# Designing a nanobody against a Sel1 repeat protein

The target is a Sel1 repeat family protein from Frankia canadensis, possibly just one domain of it. The site is a mostly helical surface mixing leucines and alanines with asparagines and aspartates. All structures and binding effects here are model predictions, so experiments might show something different.

Target sequence: MGDTDAMANLGLLLSTQWDPPDLAGARHWYERAADDGGHTGAMTNLGNLLADRWDPPDLPGARHWYERAAAVGDTDAMANLGLLLSTQWDPPDLAGARHWYERAAAVGDTDATANLGDRPRTT

Starting nanobody: DVQLVESGGGLVQAGGSLRVSCAASGRTFSIMAVGWFRQAPGKEREFVAAIKTIGGSTYYADSVKGRFTISRDSAKNTVYLQMNSLKPEDTAVYYCAAQRFGYGDGISLPGLYRYWGQGTQVTVSS

Computed backbone of the complex, before any changes:
């Protein structure tokens, strides 16, 4: 039970397999995975839970967790920051959103796969 | 608000090919991933393939790797699933789905997809 991957998976289980979802339980286990082990996927999923599924939304909390995941290169967190700042923040922070979208695109372009477009990435 | 419409389903003989399409409309800039799921009669819905809209990473279920290819035309807001070497076991209703937020894991989990199409039938005869 000290396995941070197991903690993150428990967060996913509680938020997706329960009816109704156990969002408080999911938050608890994502926080444990993020705090105890620096689990990047848990940080991103915790941000999503706070911004999109929490009532009322905890947008400052979501931003905090996305920023932590983005600091270690999580492209999903960068893109989610762009979405949060442009569509949920009041007033919108369009300059900040552009910054984070540009960061996500730049990291995505450096993921190594053969690509025939104007970008070096394919899968 | 995002709307997804699938097209291109039909009847095909085993070994044949088919391309299904998923056209997105509405607030499409806010979609972070598009996925295909399928459900055969008497079976649970299963993940087929997904593509992220930023970076273009693709993901496939083991059962379709090497036979199916997912791609995206961003100018048309359309995602394609090219299905080659089709088998009777591929017979199912194919659903397009989209994630609003990108997830660190869970690309194969239907519960993390916010938007869903109505489905298109693919039938593979032997």
């Amino acid at each position: 039970m000290g396995d941070t991957d197991a903690m993150a998976n428990l967060g996913l289980l509680l938020s997706t397999q329960w009816d109704p979802p156990d969002l408080a339980g999911a938050r608890h286990w994502y926080e444990r995975a993020a705090d105890d082990g620096g689990h990047t996927g848990a940080m991103t999923n915790l941000g999503n839970l706070l911004a999109d599924r929490w009532d009322p939304p905890d947008l400052p909390g979501a931003r905090h967790w996305y920023e932590r995941a983005a600091a270690v290169g999580d492209t999903d967190a960068m893109a989610n920051l762009g979405l949060l700042l442009s569509t949920q923040w009041d007033p919108p922070d369009l300059a900040g959103a552009r910054h984070w979208y540009e960061r996500a695109a730049a990291v995505g372009d450096t993921d190594a796969t053969a690509n025939l477009g104007d970008r070096p990435r394919t899968t | 608000d995002v709307q997804l419409v699938e097209s291109g389903g039909g009847l095909v003989q085993a070994g044949g090919s088919l391309r299904v399409s998923c056209a997105a409309s509405g607030r499409t800039f806010s979609i972070m991933a598009v996925g295909w799921f399928r459900q055969a009669p008497g079976k649970e819905r299963e993940f087929v393939a997904a593509i992220k809209t930023i970076g273009g990473s693709t993901y496939y279920a083991d059962s379709v790797k090497g036979r199916f290819t997912i791609s995206r035309d961003s100018a048309k807001n359309t995602v394609y699933l090219q299905m080659n070497s089709l088998k009777p076991e591929d017979t199912a209703v194919y659903y397009c789905a989209a994630q609003r937020f990108g997830y660190g894991d869970g690309i194969s989990l239907p519960g993390l997809y916010r938007y869903w199409g109505q489905g298109t039938q693919v039938t593979v005869s032997s």

Numbering runs sequentially along each chain rather than by an antibody scheme. Mutations are always in the binder, and each mutant is built on and compared with the current lead, initially the starting nanobody.

## CDR3 and the helical face

At the start, the binder's Phe101 rests against target Asn48, Asp52, Asn80 and Leu83. Its Arg100 and Arg114 form salt bridges with target Asp52, while Lys52 in CDR2 pairs with target Asp76.

Problem: Does Gly56Asn with Phe101Asp sacrifice predicted binding strength?

Solution: Yes, a great deal, and no reliable pose emerges. Gly56 has no stable contact to lose, whereas aspartate replaces a well-packed ring with negative charge near target Asp52. That makes Phe101Asp the likelier cause, though the pair cannot prove it.

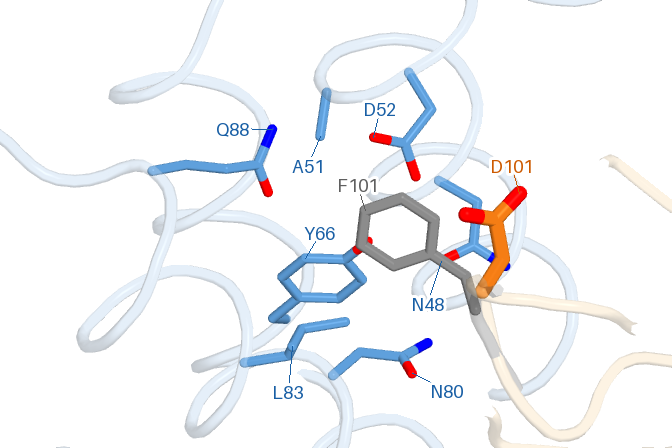
Phe101Asp is shown near target Asn48, Asp52 and Leu83, with the old side chain gray, the new one orange and target residues blue. Only one of the repeated predictions is pictured each time, with dashes for its possible hydrogen bonds; a bond that most other predictions lack is treated as absent in the text.

Problem: Does Phe101Asn disrupt the modelled association with the target?

Solution: Yes, association is disrupted. The binder shifts, and asparagine hydrogen-bonds to target Asn48 and Tyr66 but gives up packing on Asp52, Asn80 and Leu83. Those bonds apparently cannot replace the ring's broad surface.

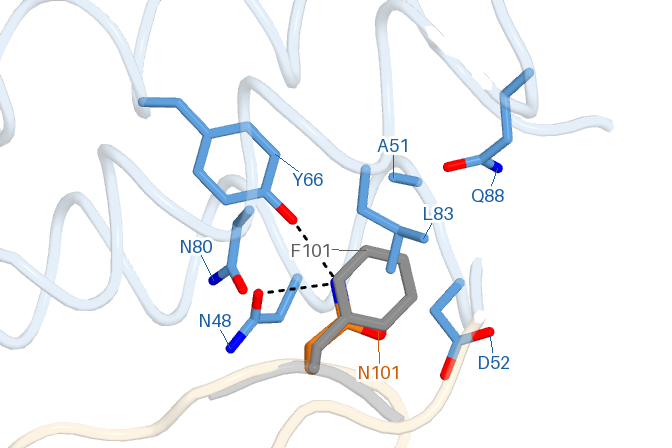
Phe101Asn is shown with target Asn48, Tyr66 and Leu83.

Problem: Is Arg100Lys with Asp105Val predicted to improve on the current lead?

Solution: No, they are roughly equal. Lysine trades the salt bridge to target Asp52 for packing on Leu83. Valine, replacing a marginal contact, packs on target Leu12 and hydrogen-bonds through its backbone to Asn45. Gains and losses may cancel.

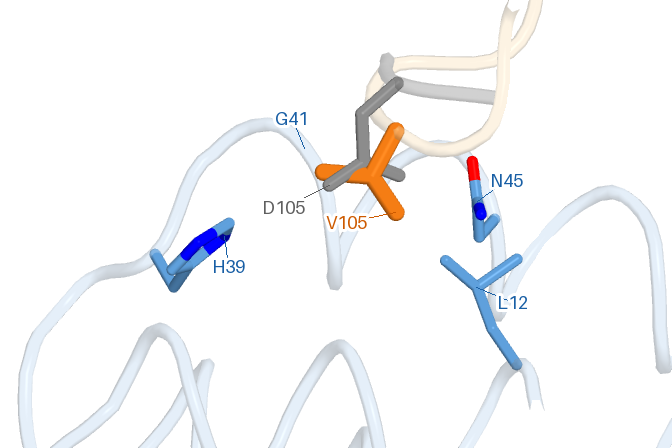
Asp105Val is shown with target Leu12, His39 and Asn45.

Problem: Does Gly102Leu cost predicted binding strength?

Solution: No, it improves greatly, and this mutant becomes the current lead. Leucine keeps glycine's backbone hydrogen bonds to target Asn48 and Asn80 and adds packing against Asp76. As the pose shifts, binder Phe101 leaves target Asn48 and reaches Ala51, Tyr66 and Gln88. The added packing seems to outweigh losing Arg100's salt bridge and Gly104's backbone bond to target Asn45.

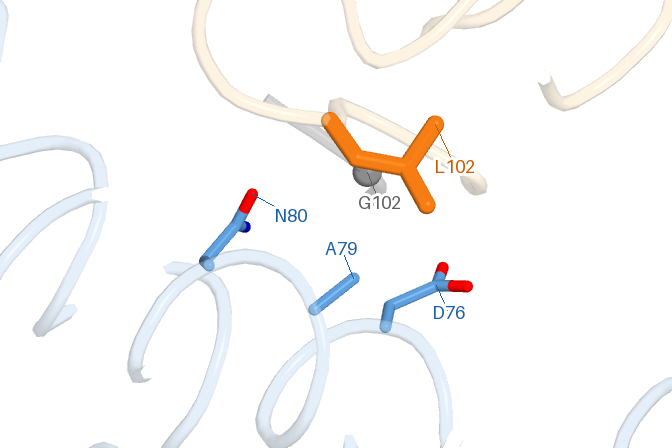
Gly102Leu is shown with target Asp76, Ala79 and Asn80.

Problem: Does Phe101Arg with Asp105Ser disrupt the predicted association?

Solution: Yes, severely. In a shifted pose, arginine forms a salt bridge with target Asp52 and a hydrogen bond to Gln88, but loses the ring's packing on Ala51, Tyr66, Asn80 and Leu84. Serine drops Asp105's hydrogen bond to target Asn45. Either loss could contribute.

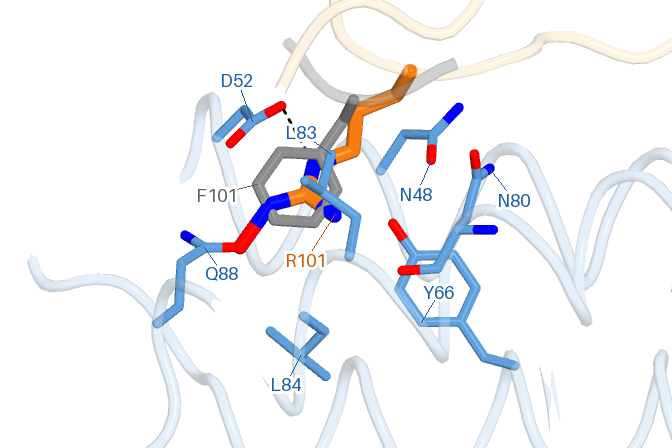
Phe101Arg is shown with target Asp52, Tyr66 and Gln88.

## CDR1, CDR2 and the aromatic contacts

Problem: Is Lys52Asn expected to improve on the current lead?

Solution: No, it is a large step backward, with no dependable pose. Shorter, neutral asparagine cannot reproduce lysine's salt bridge to target Asp76, suggesting that this charge pair anchors CDR2.

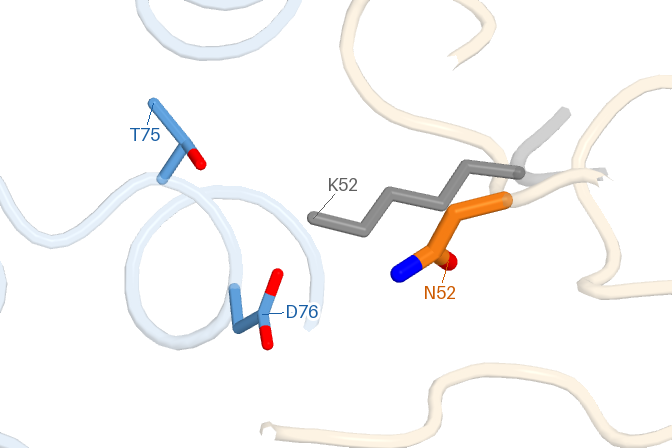
Lys52Asn is laid onto the earlier design's pose near target Thr75 and Asp76.

Problem: Does Met32Leu with Phe101Tyr sacrifice computed binding strength?

Solution: No, it improves, and the current lead now carries both mutations alongside Leu102. Leu32 keeps methionine's packing on target Ala79 and Leu83, exchanging target Tyr101 for Asn80. The binder's new tyrosine retains most of the ring's contacts, regains target Asn48 and hydrogen-bonds to Gln88, plausibly through its hydroxyl. The pose shifts and Arg100's salt bridge returns. Neither mutation can take sole credit.

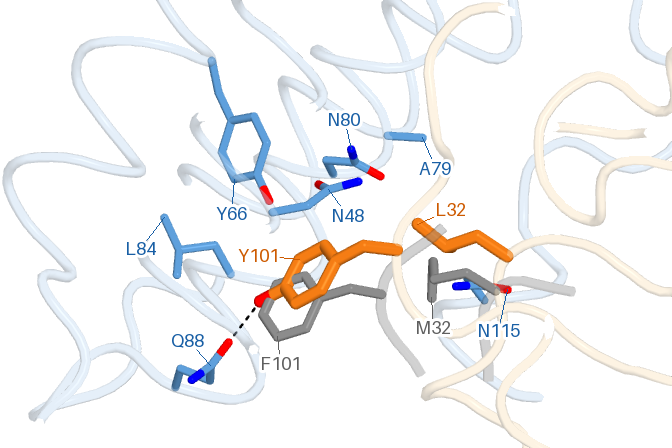
Phe101Tyr and Met32Leu are shown with target Tyr66, Ala79, Asn80 and Gln88.

Problem: Does Tyr101Thr disrupt the modelled association?

Solution: Yes, severely. The binder shifts, and threonine manages only a hydrogen bond to target Asn48 and packing on Asn80. It is probably too small to span the surface out to target Tyr66, Leu84 and Gln88.

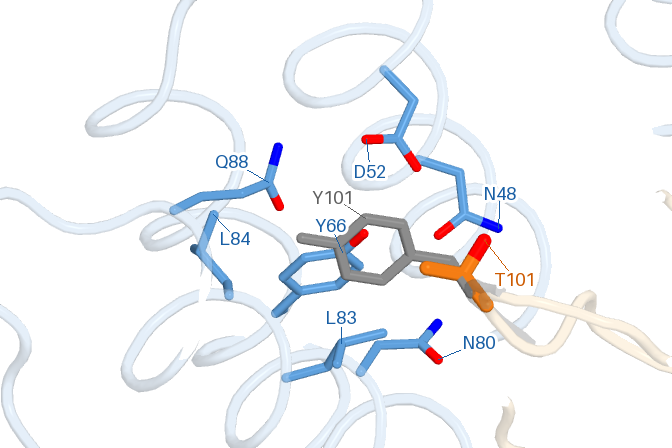
Tyr101Thr is shown with target Asn48, Tyr66, Asn80 and Gln88.

Problem: Is Ile31His with Tyr103Ala predicted to improve on the current lead?

Solution: No, it is a large step backward. Neither residue at position 31 makes a lasting contact, but alanine merely grazes target Asn45 and Asn48, where tyrosine packs. Binder Phe29 also leaves target Thr87, and Arg100 loses its salt bridge. The missing ring is a plausible cause, though histidine may contribute.

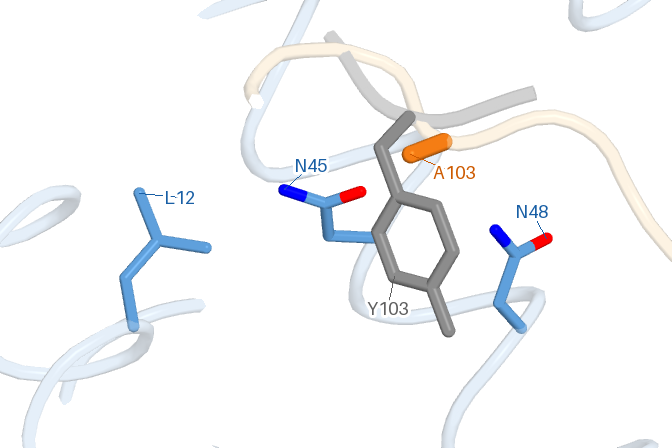
Tyr103Ala is shown with target Leu12, Asn45 and Asn48.

## CDR2's edge and the neighbouring CDR1 patch

Problem: Does Gly56Asn alone sacrifice predicted binding strength?

Solution: No, strength is about preserved. Asparagine only brushes target Ala112, where glycine makes no stable contact. This tolerance, although in a different lead, further implicates Phe101Asp in the earlier pairing.

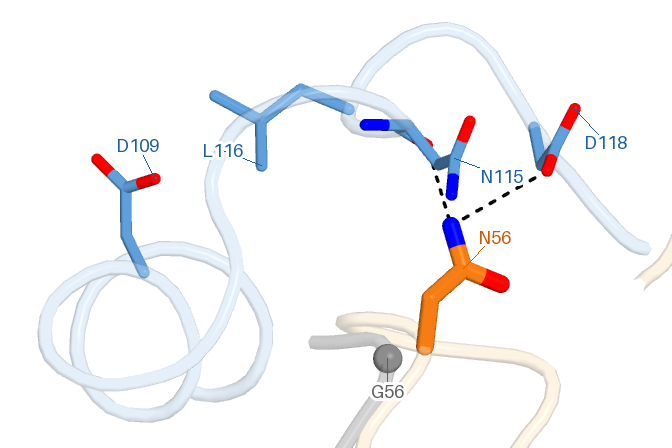
Gly56Asn is shown near target Asp109 and Asn115.

Problem: Does Thr53His with Gly55Tyr disrupt the computed association?

Solution: Yes, association is disrupted. Position 53 stays out of steady contact. Unlike the barely engaged glycine, Tyr55 hydrogen-bonds to target Thr75 and Asp76 and packs on Thr75, Ala104 and Asp109. The pose shifts and binder Leu32 leaves target Asn80, but the contacts do not clearly explain the decline.

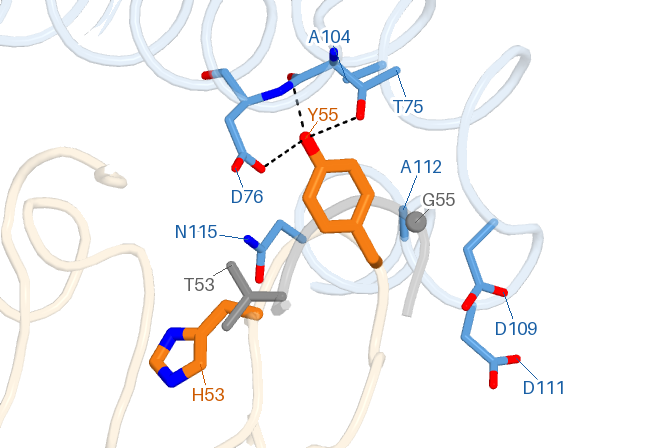
Gly55Tyr and Thr53His are shown with target Thr75, Asp76, Ala104 and Asp109.

Problem: Is Leu32Phe expected to improve on the current lead?

Solution: No, it is a large step backward. Phenylalanine keeps target Ala79 and Leu83 and swaps Asn80 for target Tyr101. However, the pose shifts, and binder Ile54 loses target Ala79, Tyr101 and Ala105. A rigid ring may crowd a space that accommodates methionine or leucine.

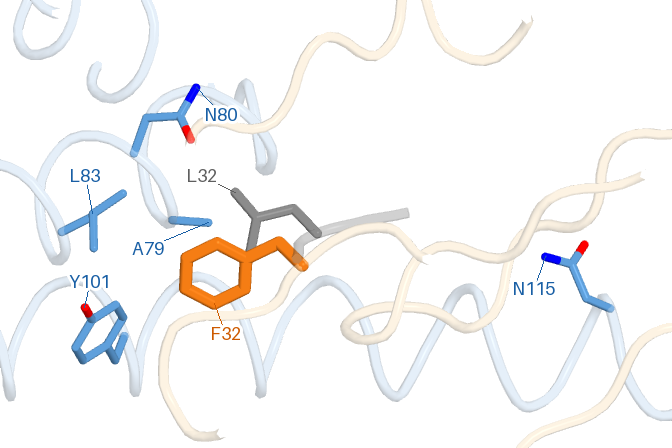
Leu32Phe is shown with target Ala79, Leu83 and Tyr101.

## The flanks and centre of the interface

Problem: Does Ile31His with Arg100His sacrifice predicted binding strength?

Solution: Yes, a great deal. Shorter, mostly neutral His100 loses the salt bridge to target Asp52, and the pose shifts. His31 makes no stable contact, yet binder Phe29 leaves target Thr87, as in the other Ile31His mutant. An indirect effect on CDR1 may therefore share the blame.

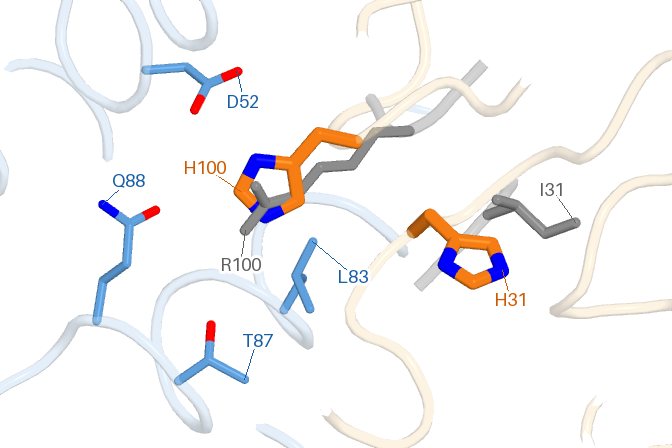
Arg100His and Ile31His are shown with target Asp52, Leu83 and Thr87.

Problem: Does Gly56Pro with Tyr103Asn disrupt the modelled association?

Solution: Yes, association is disrupted. Proline only grazes target Asp109, while asparagine replaces tyrosine's packing on target Asn45 and Asn48 with a hydrogen bond to Asn45. The binder shifts and sheds packing elsewhere. Losing the ring may matter, but so may proline's backbone constraint.

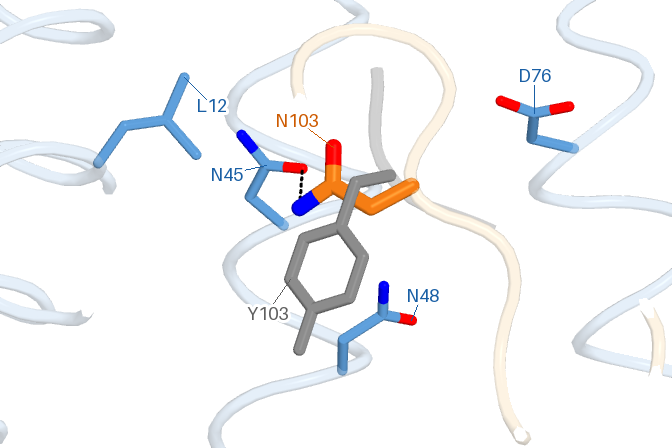
Tyr103Asn is shown with target Asn45, Asn48 and Asp76.

Problem: Is Thr53Ser predicted to improve on the current lead?

Solution: No, it is a step backward. Neither side chain steadily touches the target, so direct contacts offer no explanation. The pose shifts and binder Leu32 leaves target Asn80; perhaps threonine's branched shape supports CDR2.

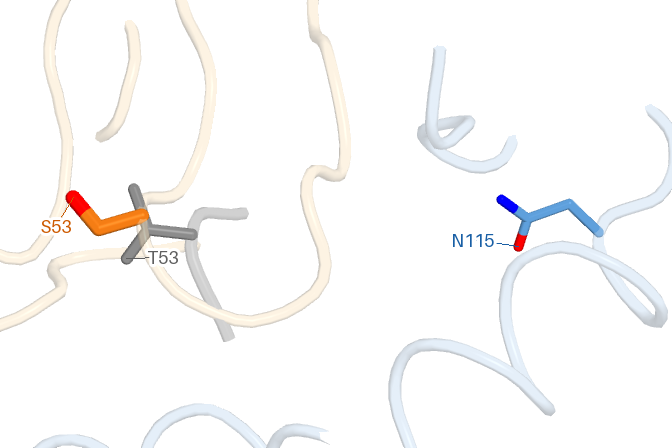
Thr53Ser is shown with target Asn115.

Problem: Does Arg100Lys with Tyr101Asp sacrifice computed binding strength?

Solution: Yes, greatly, leaving no reliable pose. Lysine was tolerated in an earlier pairing, so suspicion falls on aspartate, which again removes the central ring and brings negative charge near target Asp52.

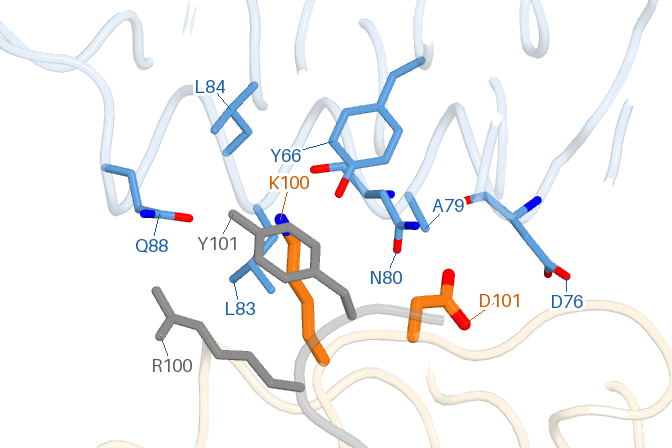
Tyr101Asp and Arg100Lys are laid onto the earlier design's pose near target Tyr66, Asn80, Leu83 and Gln88.

Problem: Does Gly56Ser disrupt the predicted association?

Solution: No, it is essentially unaffected, and the current lead stays. Serine makes only glancing contact with target Gly108 and Asp109, consistent with a peripheral position that accepts small polar residues.

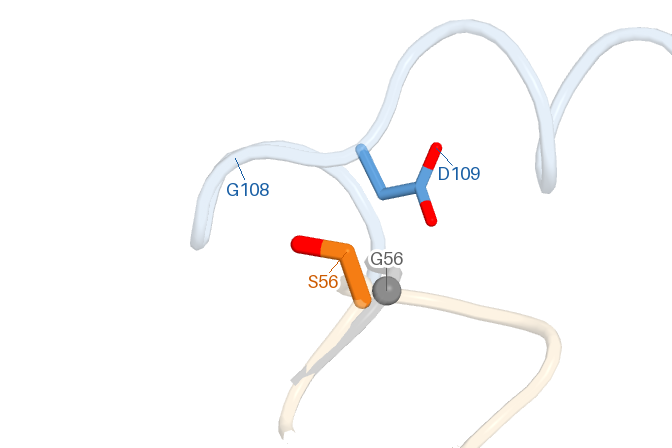
Gly56Ser is shown with target Gly108 and Asp109.

Problem: Is Arg100Tyr with Tyr101Leu expected to improve on the current lead?

Solution: No, it is a step backward. Tyr100 packs on target Leu83 in place of the Asp52 salt bridge. Leu101 keeps target Asn48, Asp52 and Asn80 but loses the ring's other packing and its bond to Gln88. Hydrophobicity alone may not suffice here, though the two effects are not separated.

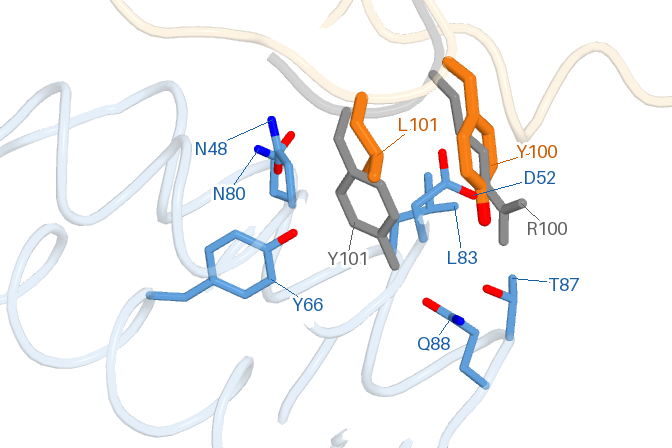
Tyr101Leu and Arg100Tyr are shown with target Asp52, Tyr66, Leu83 and Gln88.

## What this target wants

The best design carries Met32Leu, Phe101Tyr and Gly102Leu. It is predicted to bind far better than the starting nanobody, with a confidently modelled interface.

Final sequence: DVQLVESGGGLVQAGGSLRVSCAASGRTFSILAVGWFRQAPGKEREFVAAIKTIGGSTYYADSVKGRFTISRDSAKNTVYLQMNSLKPEDTAVYYCAAQRYLYGDGISLPGLYRYWGQGTQVTVSS

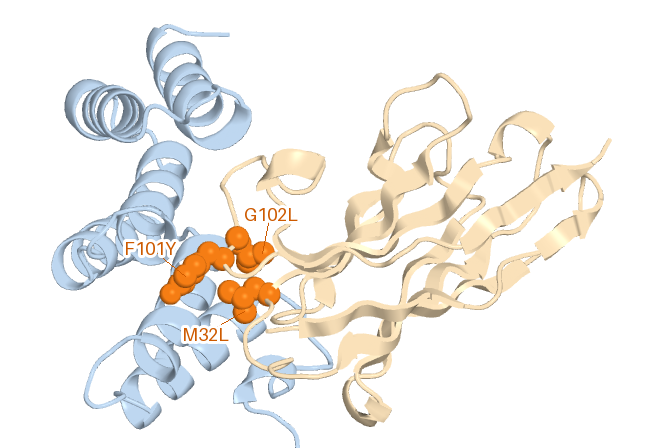
The final complex shows the target in pale blue, the binder in pale orange and the side chains that differ from the start as orange spheres.

The predictions favor a large aromatic at binder position 101, with tyrosine spanning the target surface from Asn48 to Leu84 and bonding to Gln88. They favor leucine at 102, packing on target Asp76 while its backbone bonds to Asn48 and Asn80. Lys52 should keep its positive charge beside target Asp76, and position 32 suits an aliphatic side chain against target Ala79 and Leu83.

Paired mutants give more tentative support to the Tyr103 ring and to Arg100, whose salt bridge to target Asp52 is not always required. Binder Phe29, Ile54, Gly104, Leu112 and Arg114 also contact the target, but their alternatives are untested. Position 56 accepts glycine, serine or asparagine.

The predictions argue against small or charged residues at 101, phenylalanine at 32 and replacing Thr53, with histidine at 31 also suspect. Extra hydrogen bonds generally do not make up for lost packing on this surface.